The target was a ModE molybdate transport repressor domain-containing protein from Eubacteriales: MDYQIRVKLKQEQIFFGPGVARLLRGIEHTGSLQAAAAEMGMSYSKAWRILHTAERELGFLLVHRRAGGNGGGSSQMTDQGQAFLERYERFEREVNAVAERLFADCFDGFSGPPDLKKPETGSTDSP

The starting binder was a 122-residue nanobody: EVQLVESGGGLVQPGGSLRLSCAASGFTFSSYMMGWFRQAPGQEREFVALIMTSPSDTDYEDSAKGRFTISRDNAKNTVYLQMNSLKPEDTGVYFCAAALQGGSNFRGFDYWGQGTQVTVSS

Modelled complex:
Amino acid sequence: MDYQIRVKLKQEQIFFGPGVARLLRGIEHTGSLQAAAAEMGMSYSKAWRILHTAERELGFLLVHRRAGGNGGGSSQMTDQGQAFLERYERFEREVNAVAERLFADCFDGFSGPPDLKKPETGSTDSP
Amino acid sequence: EVQLVESGGGLVQPGGSLRLSCAASGFTFSSYMMGWFRQAPGQEREFVALIMTSPSDTDYEDSAKGRFTISRDNAKNTVYLQMNSLKPEDTGVYFCAAALQGGSNFRGFDYWGQGTQVTVSS
């Protein structure tokens, strides 16, 4: 048995999470929103909307483009975008580190999934 | 001068259909991504649908998926929103919007229409 956590940030709406972080790192790697979206199996329209939502909620740009070419320019994270992404990634790592410790503690002594057809008699020592 | 002129709004019963059109002029339509937004009284304008310069590349807000279809005709400089299975919650003023694809940061839409009223009422 294992667990999964997805850390998402919100204000009026959820605007940042593991998907946005991957998209931004993909832009850093490829220089292109379209290419980064393609690496994730995400449509360009979805990727555009994700960044638009995030930048609107944050009030600053995460990505900028060079002037000078339709689709031929490069995309780069802004300094504010890089700094924010690093804060998010640290938060995500620290949440997962704490969760890993808590998961081990909370399920200490658990030997396996219960029989779904049995009455709950084996779990009487803890609510 | 850039103009976006919506049409096709009206009064329709729940379960009905409407097709909105947005005629664009004053820019190279094929270079612009297009969107539809709606605003109910006393509420903020909300995203409905987006279509990129590639007509097959679309995105929808969750409640519109499976009911609404955005499309574009670059020969007619027109974007459409086919709205099926309409619900009272779909009532509002529908705005067409345009932004240059690939030419600006992700700041949103550069141009907006005046809107067309859609009313879904029993």

Residues are numbered sequentially along each chain, with no antibody scheme. All structures and effects on binding were computed rather than measured, each verdict resting on how the predicted interface was judged.

The site centered on a helical stretch of the target displaying Tyr44, Ser45, Trp48 and Arg49. From the binder's CDR2, Leu50, Met52, Asp57, Thr58 and Asp59 gathered around target Ser45. Binder Met33 in CDR1 and Phe109 in CDR3 lay against target Trp48, while framework Phe47 met target Arg49. CDR3 also reached the target's Leu51, His52 and Glu55 and the residues beyond the helix.

## Step 1: Met52Pro

The predicted affinity conferred by Met52Pro, in CDR2, trailed that of the starting design. Methionine had rested against target Tyr44 and Ser45, and with proline no reliable pose emerged. Proline restricts the backbone and lacks an amide hydrogen, so it may have distorted the loop facing Ser45. The swap was dropped.

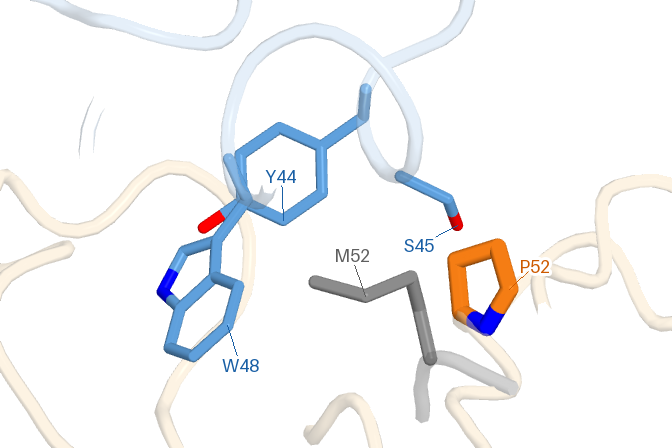
Met52Pro near target Tyr44, Ser45 and Trp48, with the old side chain in gray, the new one in orange and target residues in blue. These views use one predicted model apiece and draw its polar contacts as dashes; only those that persist from model to model count as bonds in the text.

## Step 2: Asp57Tyr

It seemed that Asp57Tyr, in CDR2, left predicted affinity far lower. Aspartate had sat against target Ser45 and hydrogen-bonded to both its side chain and its backbone. The variant could not be placed with confidence, plausibly because a bulky ring cannot reproduce the closely spaced bonds of a carboxylate. Asp57 stayed.

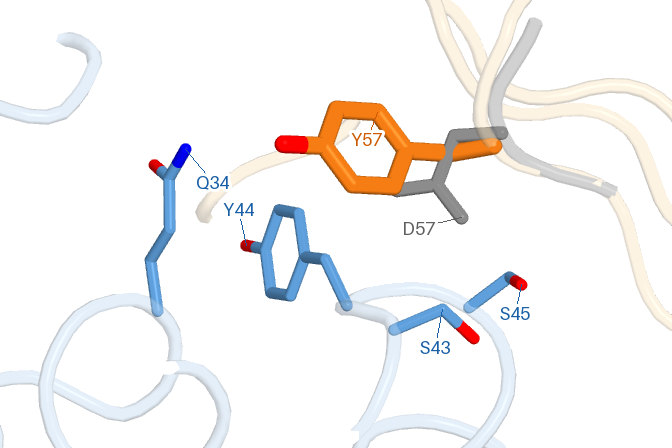
Asp57Tyr laid onto the earlier pose, with target Gln34, Ser43, Tyr44 and Ser45.

## Step 3: Asp57Met

The complex bearing Asp57Met was predicted to be far looser than the starting one, and its geometry was uncertain. Methionine is flexible and slimmer than tyrosine, so ring bulk alone could not account for both losses. The likelier shared cause was removal of the carboxylate that bonded to target Ser45. The starting design remained the best so far.

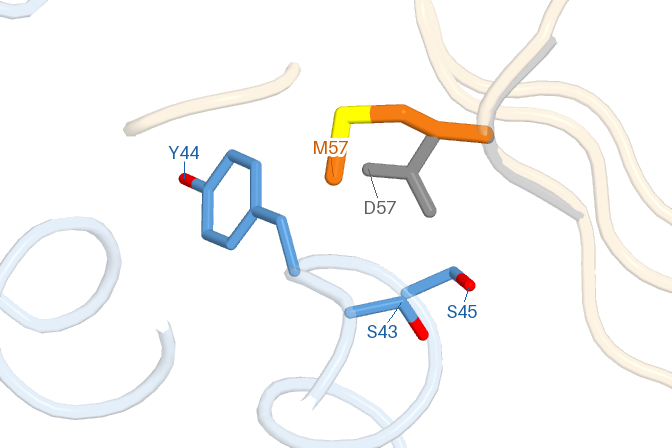
Asp57Met overlaid on the earlier pose beside target Ser43, Tyr44 and Ser45.

## Step 4: Thr58His and Ser104Arg

For Thr58His in CDR2 with Ser104Arg in CDR3, computed binding was much lower. Thr58 had hydrogen-bonded to target Ser45 through its backbone, and Ser104 had only grazed target Arg65. The pair gave no dependable pose and was discarded. Histidine might have shifted CDR2, or the new arginine might have been repelled by Arg65, but the two effects could not be separated.

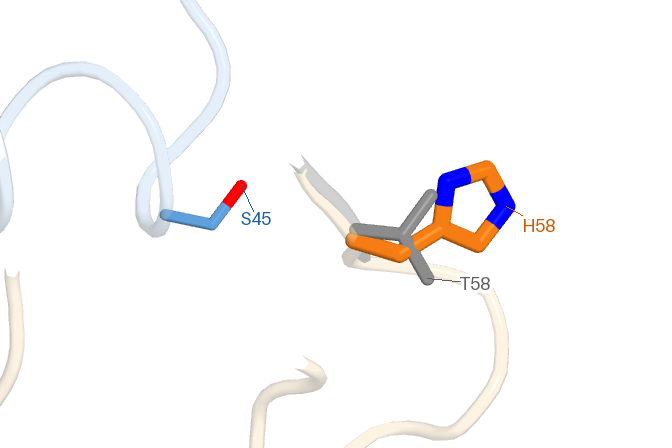
Thr58His superimposed on the earlier pose next to target Ser45.

## Step 5: Leu50Tyr and Ser104Gln

Here Leu50Tyr in CDR2 and Ser104Gln in CDR3 were examined. Predicted binding was greatly diminished, and neither was kept. Leu50 had touched target Ser45, whereas Ser104 had made only glancing contact with target Arg65. Tyrosine may have been too large for the space against the helix, though with two swaps and no trustworthy pose this remained a guess.

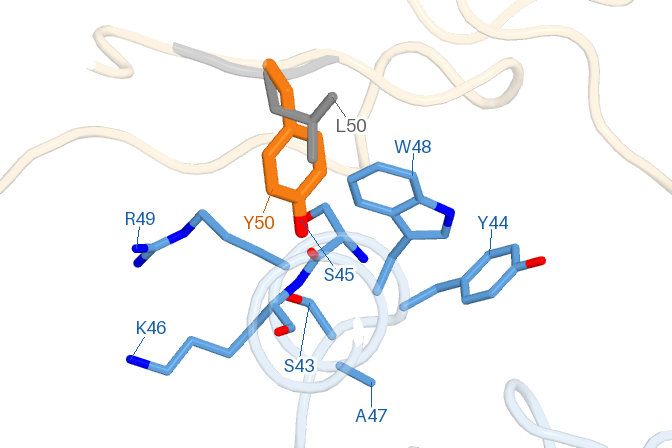
Leu50Tyr laid onto the earlier pose along target residues Ser43 to Arg49.

## Step 6: Gln101Trp and Phe106Asn

The modelled affinity conferred by the CDR3 swaps Gln101Trp and Phe106Asn fell far short of the starting design's. Gln101 had leaned on target Tyr44. Phe106 had nestled among the target's Leu33, Trp48, Leu51, Glu55, Val63 and Arg65, with its backbone bonded to His52. The variant found no convincing placement and was dropped. A small polar asparagine would probably cover that largely nonpolar patch poorly, although tryptophan could also have crowded Tyr44.

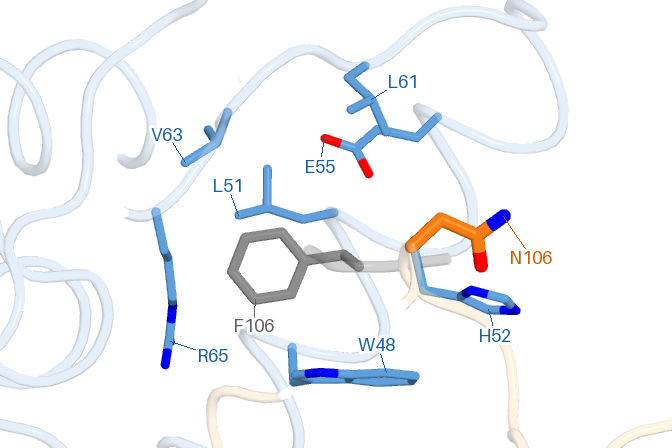
Phe106Asn overlaid on the earlier pose among target Trp48, Leu51, His52, Glu55, Val63 and Arg65.

## Step 7: Gln101Met and Phe106Trp

Gln101Met with Phe106Trp appeared to leave expected affinity lower than in the starting design. The pose was again unresolved, so the fate of the contacts with target Tyr44 and around Trp48 was unknown. The loss was milder than in step 6, which would fit a preference for an aromatic residue at binder position 106, but position 101 differed too. Both original residues stayed.

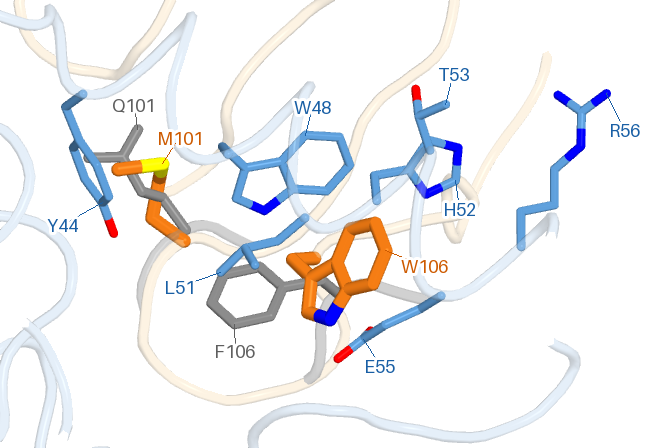
Phe106Trp and Gln101Met laid onto the earlier pose near target Tyr44, Trp48, Leu51, His52 and Glu55.

## Step 8: Leu50Val and Met52Ala

The complex bearing the CDR2 swaps Leu50Val and Met52Ala was predicted to be tighter than the starting one, and this became the best design so far. Val50 kept leucine's contact with target Ser45 and added Trp48. Where methionine had lain against target Tyr44 and Ser45, Ala52 made a backbone hydrogen bond to Ser45.

Elsewhere in the binder, Met33 gained contact with target Tyr44, Phe47 reached Trp48, and Asp57 bonded to Ser43. The backbone bonds from Thr58 to target Ser45 and from Phe106 to target His52 were lost. Smaller side chains may have let the helix settle more closely against the binder, though neither swap could be credited alone.

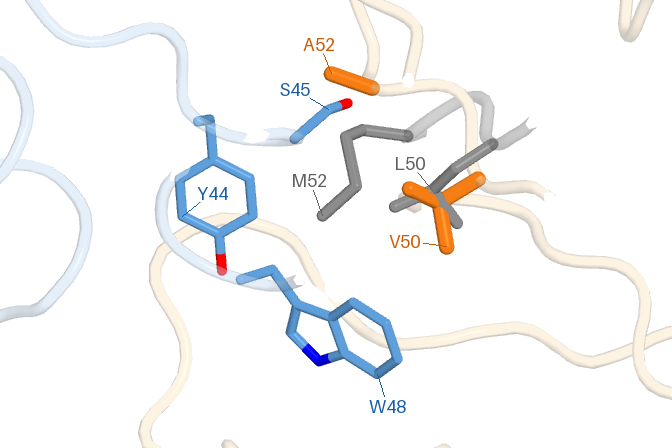
Met52Ala and Leu50Val with target Tyr44, Ser45 and Trp48.

## Step 9: Asn105Ser

For Asn105Ser in CDR3, predicted binding held about steady against the best design so far. Asn105 had touched target Leu61 at the start, but by now it had no consistent partner, and serine found none either. Exchanging small polar residues at a disengaged position apparently mattered little, and Asn105 was retained.

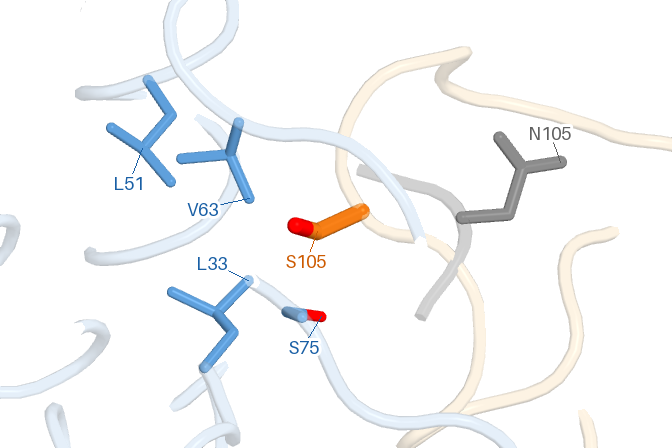
Asn105Ser with target Leu33, Leu51, Val63 and Ser75.

## Step 10: Ala99Lys

Here Ala99Lys, near the base of CDR3, was examined. Computed binding was enhanced, and the swap was carried forward. Alanine had made no lasting contact, whereas lysine hydrogen-bonded to target Tyr44 and lay against Trp48. Its build seemed to suit these neighbors, offering a hydrocarbon stem for an aromatic face and an amine for a polar partner. Binder Met33 also gained target Ser45, and Phe106 exchanged target Leu51 for Ile27 and Gly31.

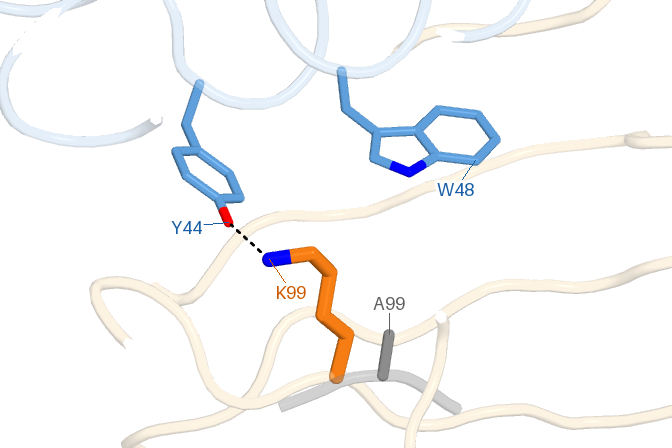
Ala99Lys beside target Tyr44 and Trp48.

## Step 11: Asp59Ser

The predicted affinity conferred by Asp59Ser, in CDR2, roughly equalled that of the best design so far. Serine gave up aspartate's salt bridge to target Arg49 but still touched Ser45 and Arg49, and it hydrogen-bonded to the Ser45 side chain and the backbone of Ser45 and Lys46. Binder Thr58 regained its backbone bond to target Ser45, while Ala52 and Asp57 lost theirs. Gains and losses apparently cancelled, suggesting that the salt bridge was replaceable. Asp59 stayed.

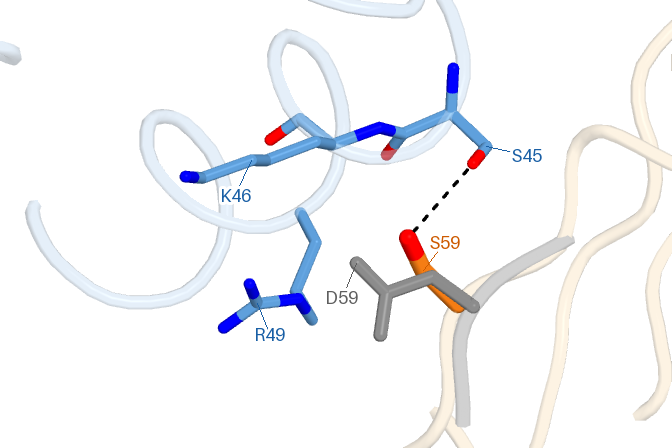
Asp59Ser with target Ser45, Lys46 and Arg49.

## Step 12: Ile51Asn and Ala52Asn

It seemed that Ile51Asn and Ala52Asn, both in CDR2, left modelled affinity far lower. Ile51 had scarcely reached target Ser45, while Ala52 by now touched Tyr44 as well as bonding to Ser45. No credible pose resulted, and the pair was set aside. Asparagine may have crowded the close approach at position 52, or losing isoleucine, which usually faces inward here in nanobodies, may have unsettled the loop.

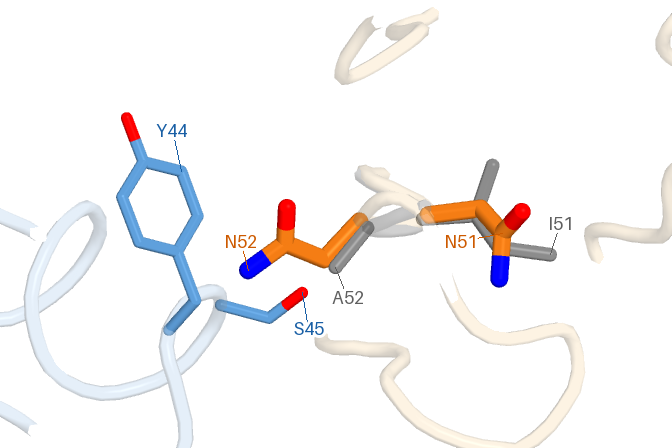
Ala52Asn and Ile51Asn superimposed on the earlier pose by target Tyr44 and Ser45.

## Step 13: Met33Trp and Ile51Gln

The complex bearing Met33Trp in CDR1 and Ile51Gln in CDR2 was expected to be much looser than with the best design so far. Met33 had fitted against target Tyr44, Ser45 and Trp48, a space that rigid tryptophan might overfill. As in step 12, however, Ile51 had also become polar, which could have mattered despite its marginal contact. The variant had no well-defined pose and was not kept.

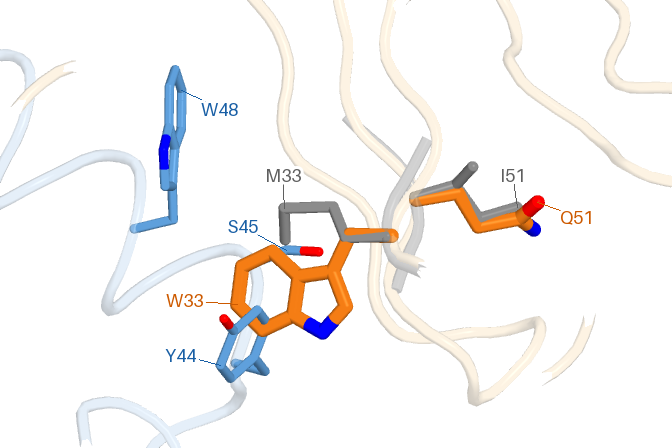
Met33Trp and Ile51Gln overlaid on the earlier pose with target Tyr44, Ser45 and Trp48.

## Step 14: Val50Gln

For Val50Gln in CDR2, predicted binding was far lower. Valine had been tucked against target Ser45 and Trp48, and with glutamine the binder could not be positioned reliably. A longer, polar side chain probably fitted badly in this snug spot. That reading agreed with the paired swaps to tyrosine and valine in steps 5 and 8. Val50 remained.

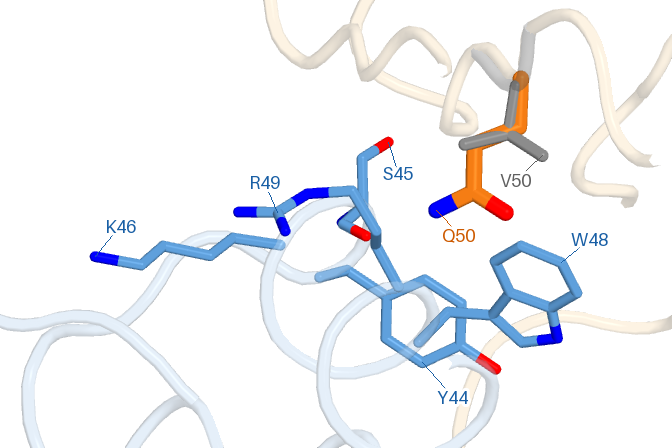
Val50Gln laid onto the earlier pose near target Tyr44, Ser45, Lys46, Trp48 and Arg49.

## Step 15: Arg107Leu

Here Arg107Leu in CDR3 was examined. Modelled binding was enhanced, making this the best design so far. Arginine had formed a salt bridge with target Glu55 and a backbone hydrogen bond to Trp48. Leucine kept the backbone bond and pressed against target Trp48, Leu51, Glu55 and Val63.

Nearby, binder Ser104 gained a hydrogen bond to target Arg66, and Phe106 gained contact with Arg66 and a backbone-to-backbone bond with Arg65. Covering the nonpolar patch and engaging the adjoining target loop seemed to outweigh the lost charge pair.

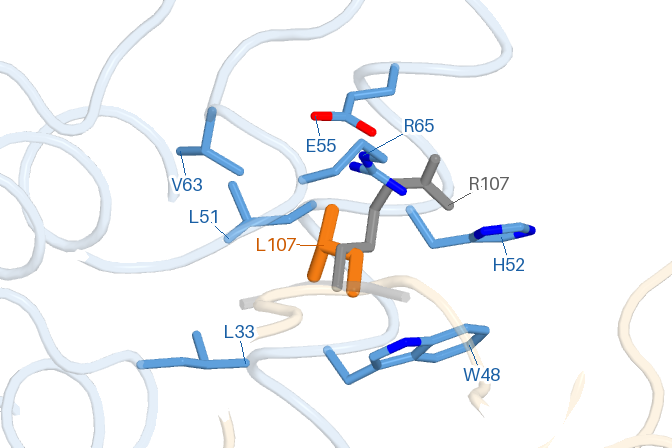
Arg107Leu among target Leu33, Trp48, Leu51, His52, Glu55, Val63 and Arg65.

## Step 16: Leu107Tyr

The computed affinity conferred by Leu107Tyr trailed that of the best design so far. Tyrosine preserved the backbone bond to target Trp48 and contact with Trp48 and Glu55, but it met His52 and Leu61 in place of Leu51 and Val63. Binder Ser104 lost its bond to target Arg66, and Phe106 parted from target Ile27 and Arg66. The ring was perhaps too large to sit where leucine had, displacing its CDR3 neighbors. Leu107 was retained.

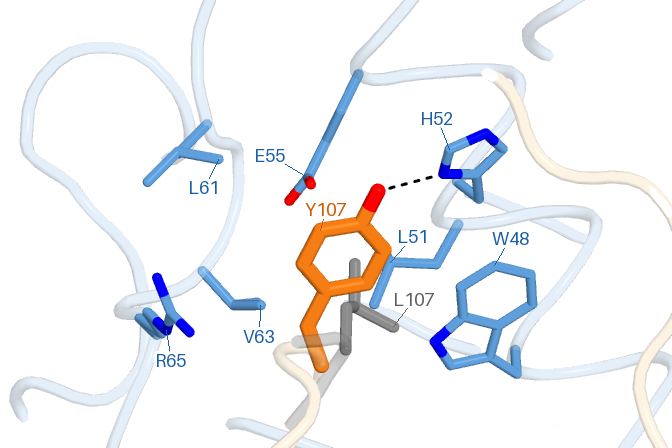
Leu107Tyr with target Trp48, Leu51, His52, Glu55, Leu61, Val63 and Arg65.

## Step 17: Asp57Leu

Asp57Leu in CDR2 appeared to leave predicted affinity far lower. By this stage Asp57 was hydrogen-bonded to the side chains of target Ser43 and Ser45 and to the backbone of Tyr44 and Ser45. Leucine resembles aspartate in shape, but its side chain cannot hydrogen-bond, and no secure pose was found. Together with steps 2 and 3, this pointed to a need for the polar group, and Asp57 stayed.

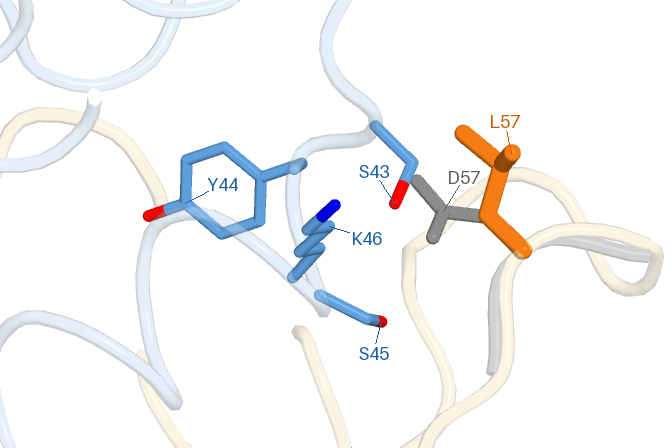
Asp57Leu superimposed on the earlier pose beside target Ser43, Tyr44, Ser45 and Lys46.

## The resulting design and what the predictions favored

The best design overall came from step 15 and carried Leu50Val, Met52Ala, Ala99Lys and Arg107Leu. Its interface was modelled with confidence, and its predicted binding was far better than the starting design's.

Its sequence was: EVQLVESGGGLVQPGGSLRLSCAASGFTFSSYMMGWFRQAPGQEREFVAVIATSPSDTDYEDSAKGRFTISRDNAKNTVYLQMNSLKPEDTGVYFCAAKLQGGSNFLGFDYWGQGTQVTVSS

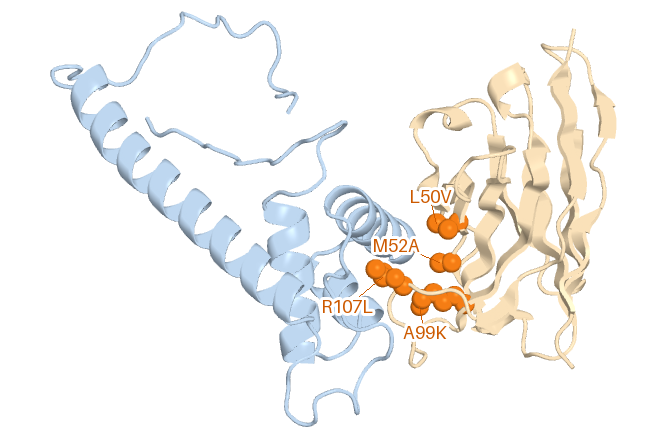
The whole final complex, with the target in pale blue, the binder in pale orange and side chains that differ from the start as orange spheres.

Around target Ser43 to Ser45, the predictions favored a compact hydrogen-bond acceptor, supplied by binder Asp57, with small nonpolar residues nearby at positions 50 and 52. Target Tyr44 and Trp48 were best served by the binder's flexible Met33 and long, polar-tipped Lys99, while its Phe37, Phe47 and Phe109 further enclosed Trp48. In CDR3, the predictions preferred aliphatic Leu107 on the target's Trp48, Leu51 and Val63, with aromatic Phe106 against the loop from Val63 to Ala67.

Salt bridges seemed less important than fit, since those from binder positions 59 and 107 could be traded for other contacts. The predictions argued against hydrophobic or aromatic replacements for Asp57, glutamine at 50, proline at 52 and tyrosine at 107. With less certainty, because the swaps came in pairs, they also discouraged large rings at 33 or 50, polar residues at 51 and replacing Phe106.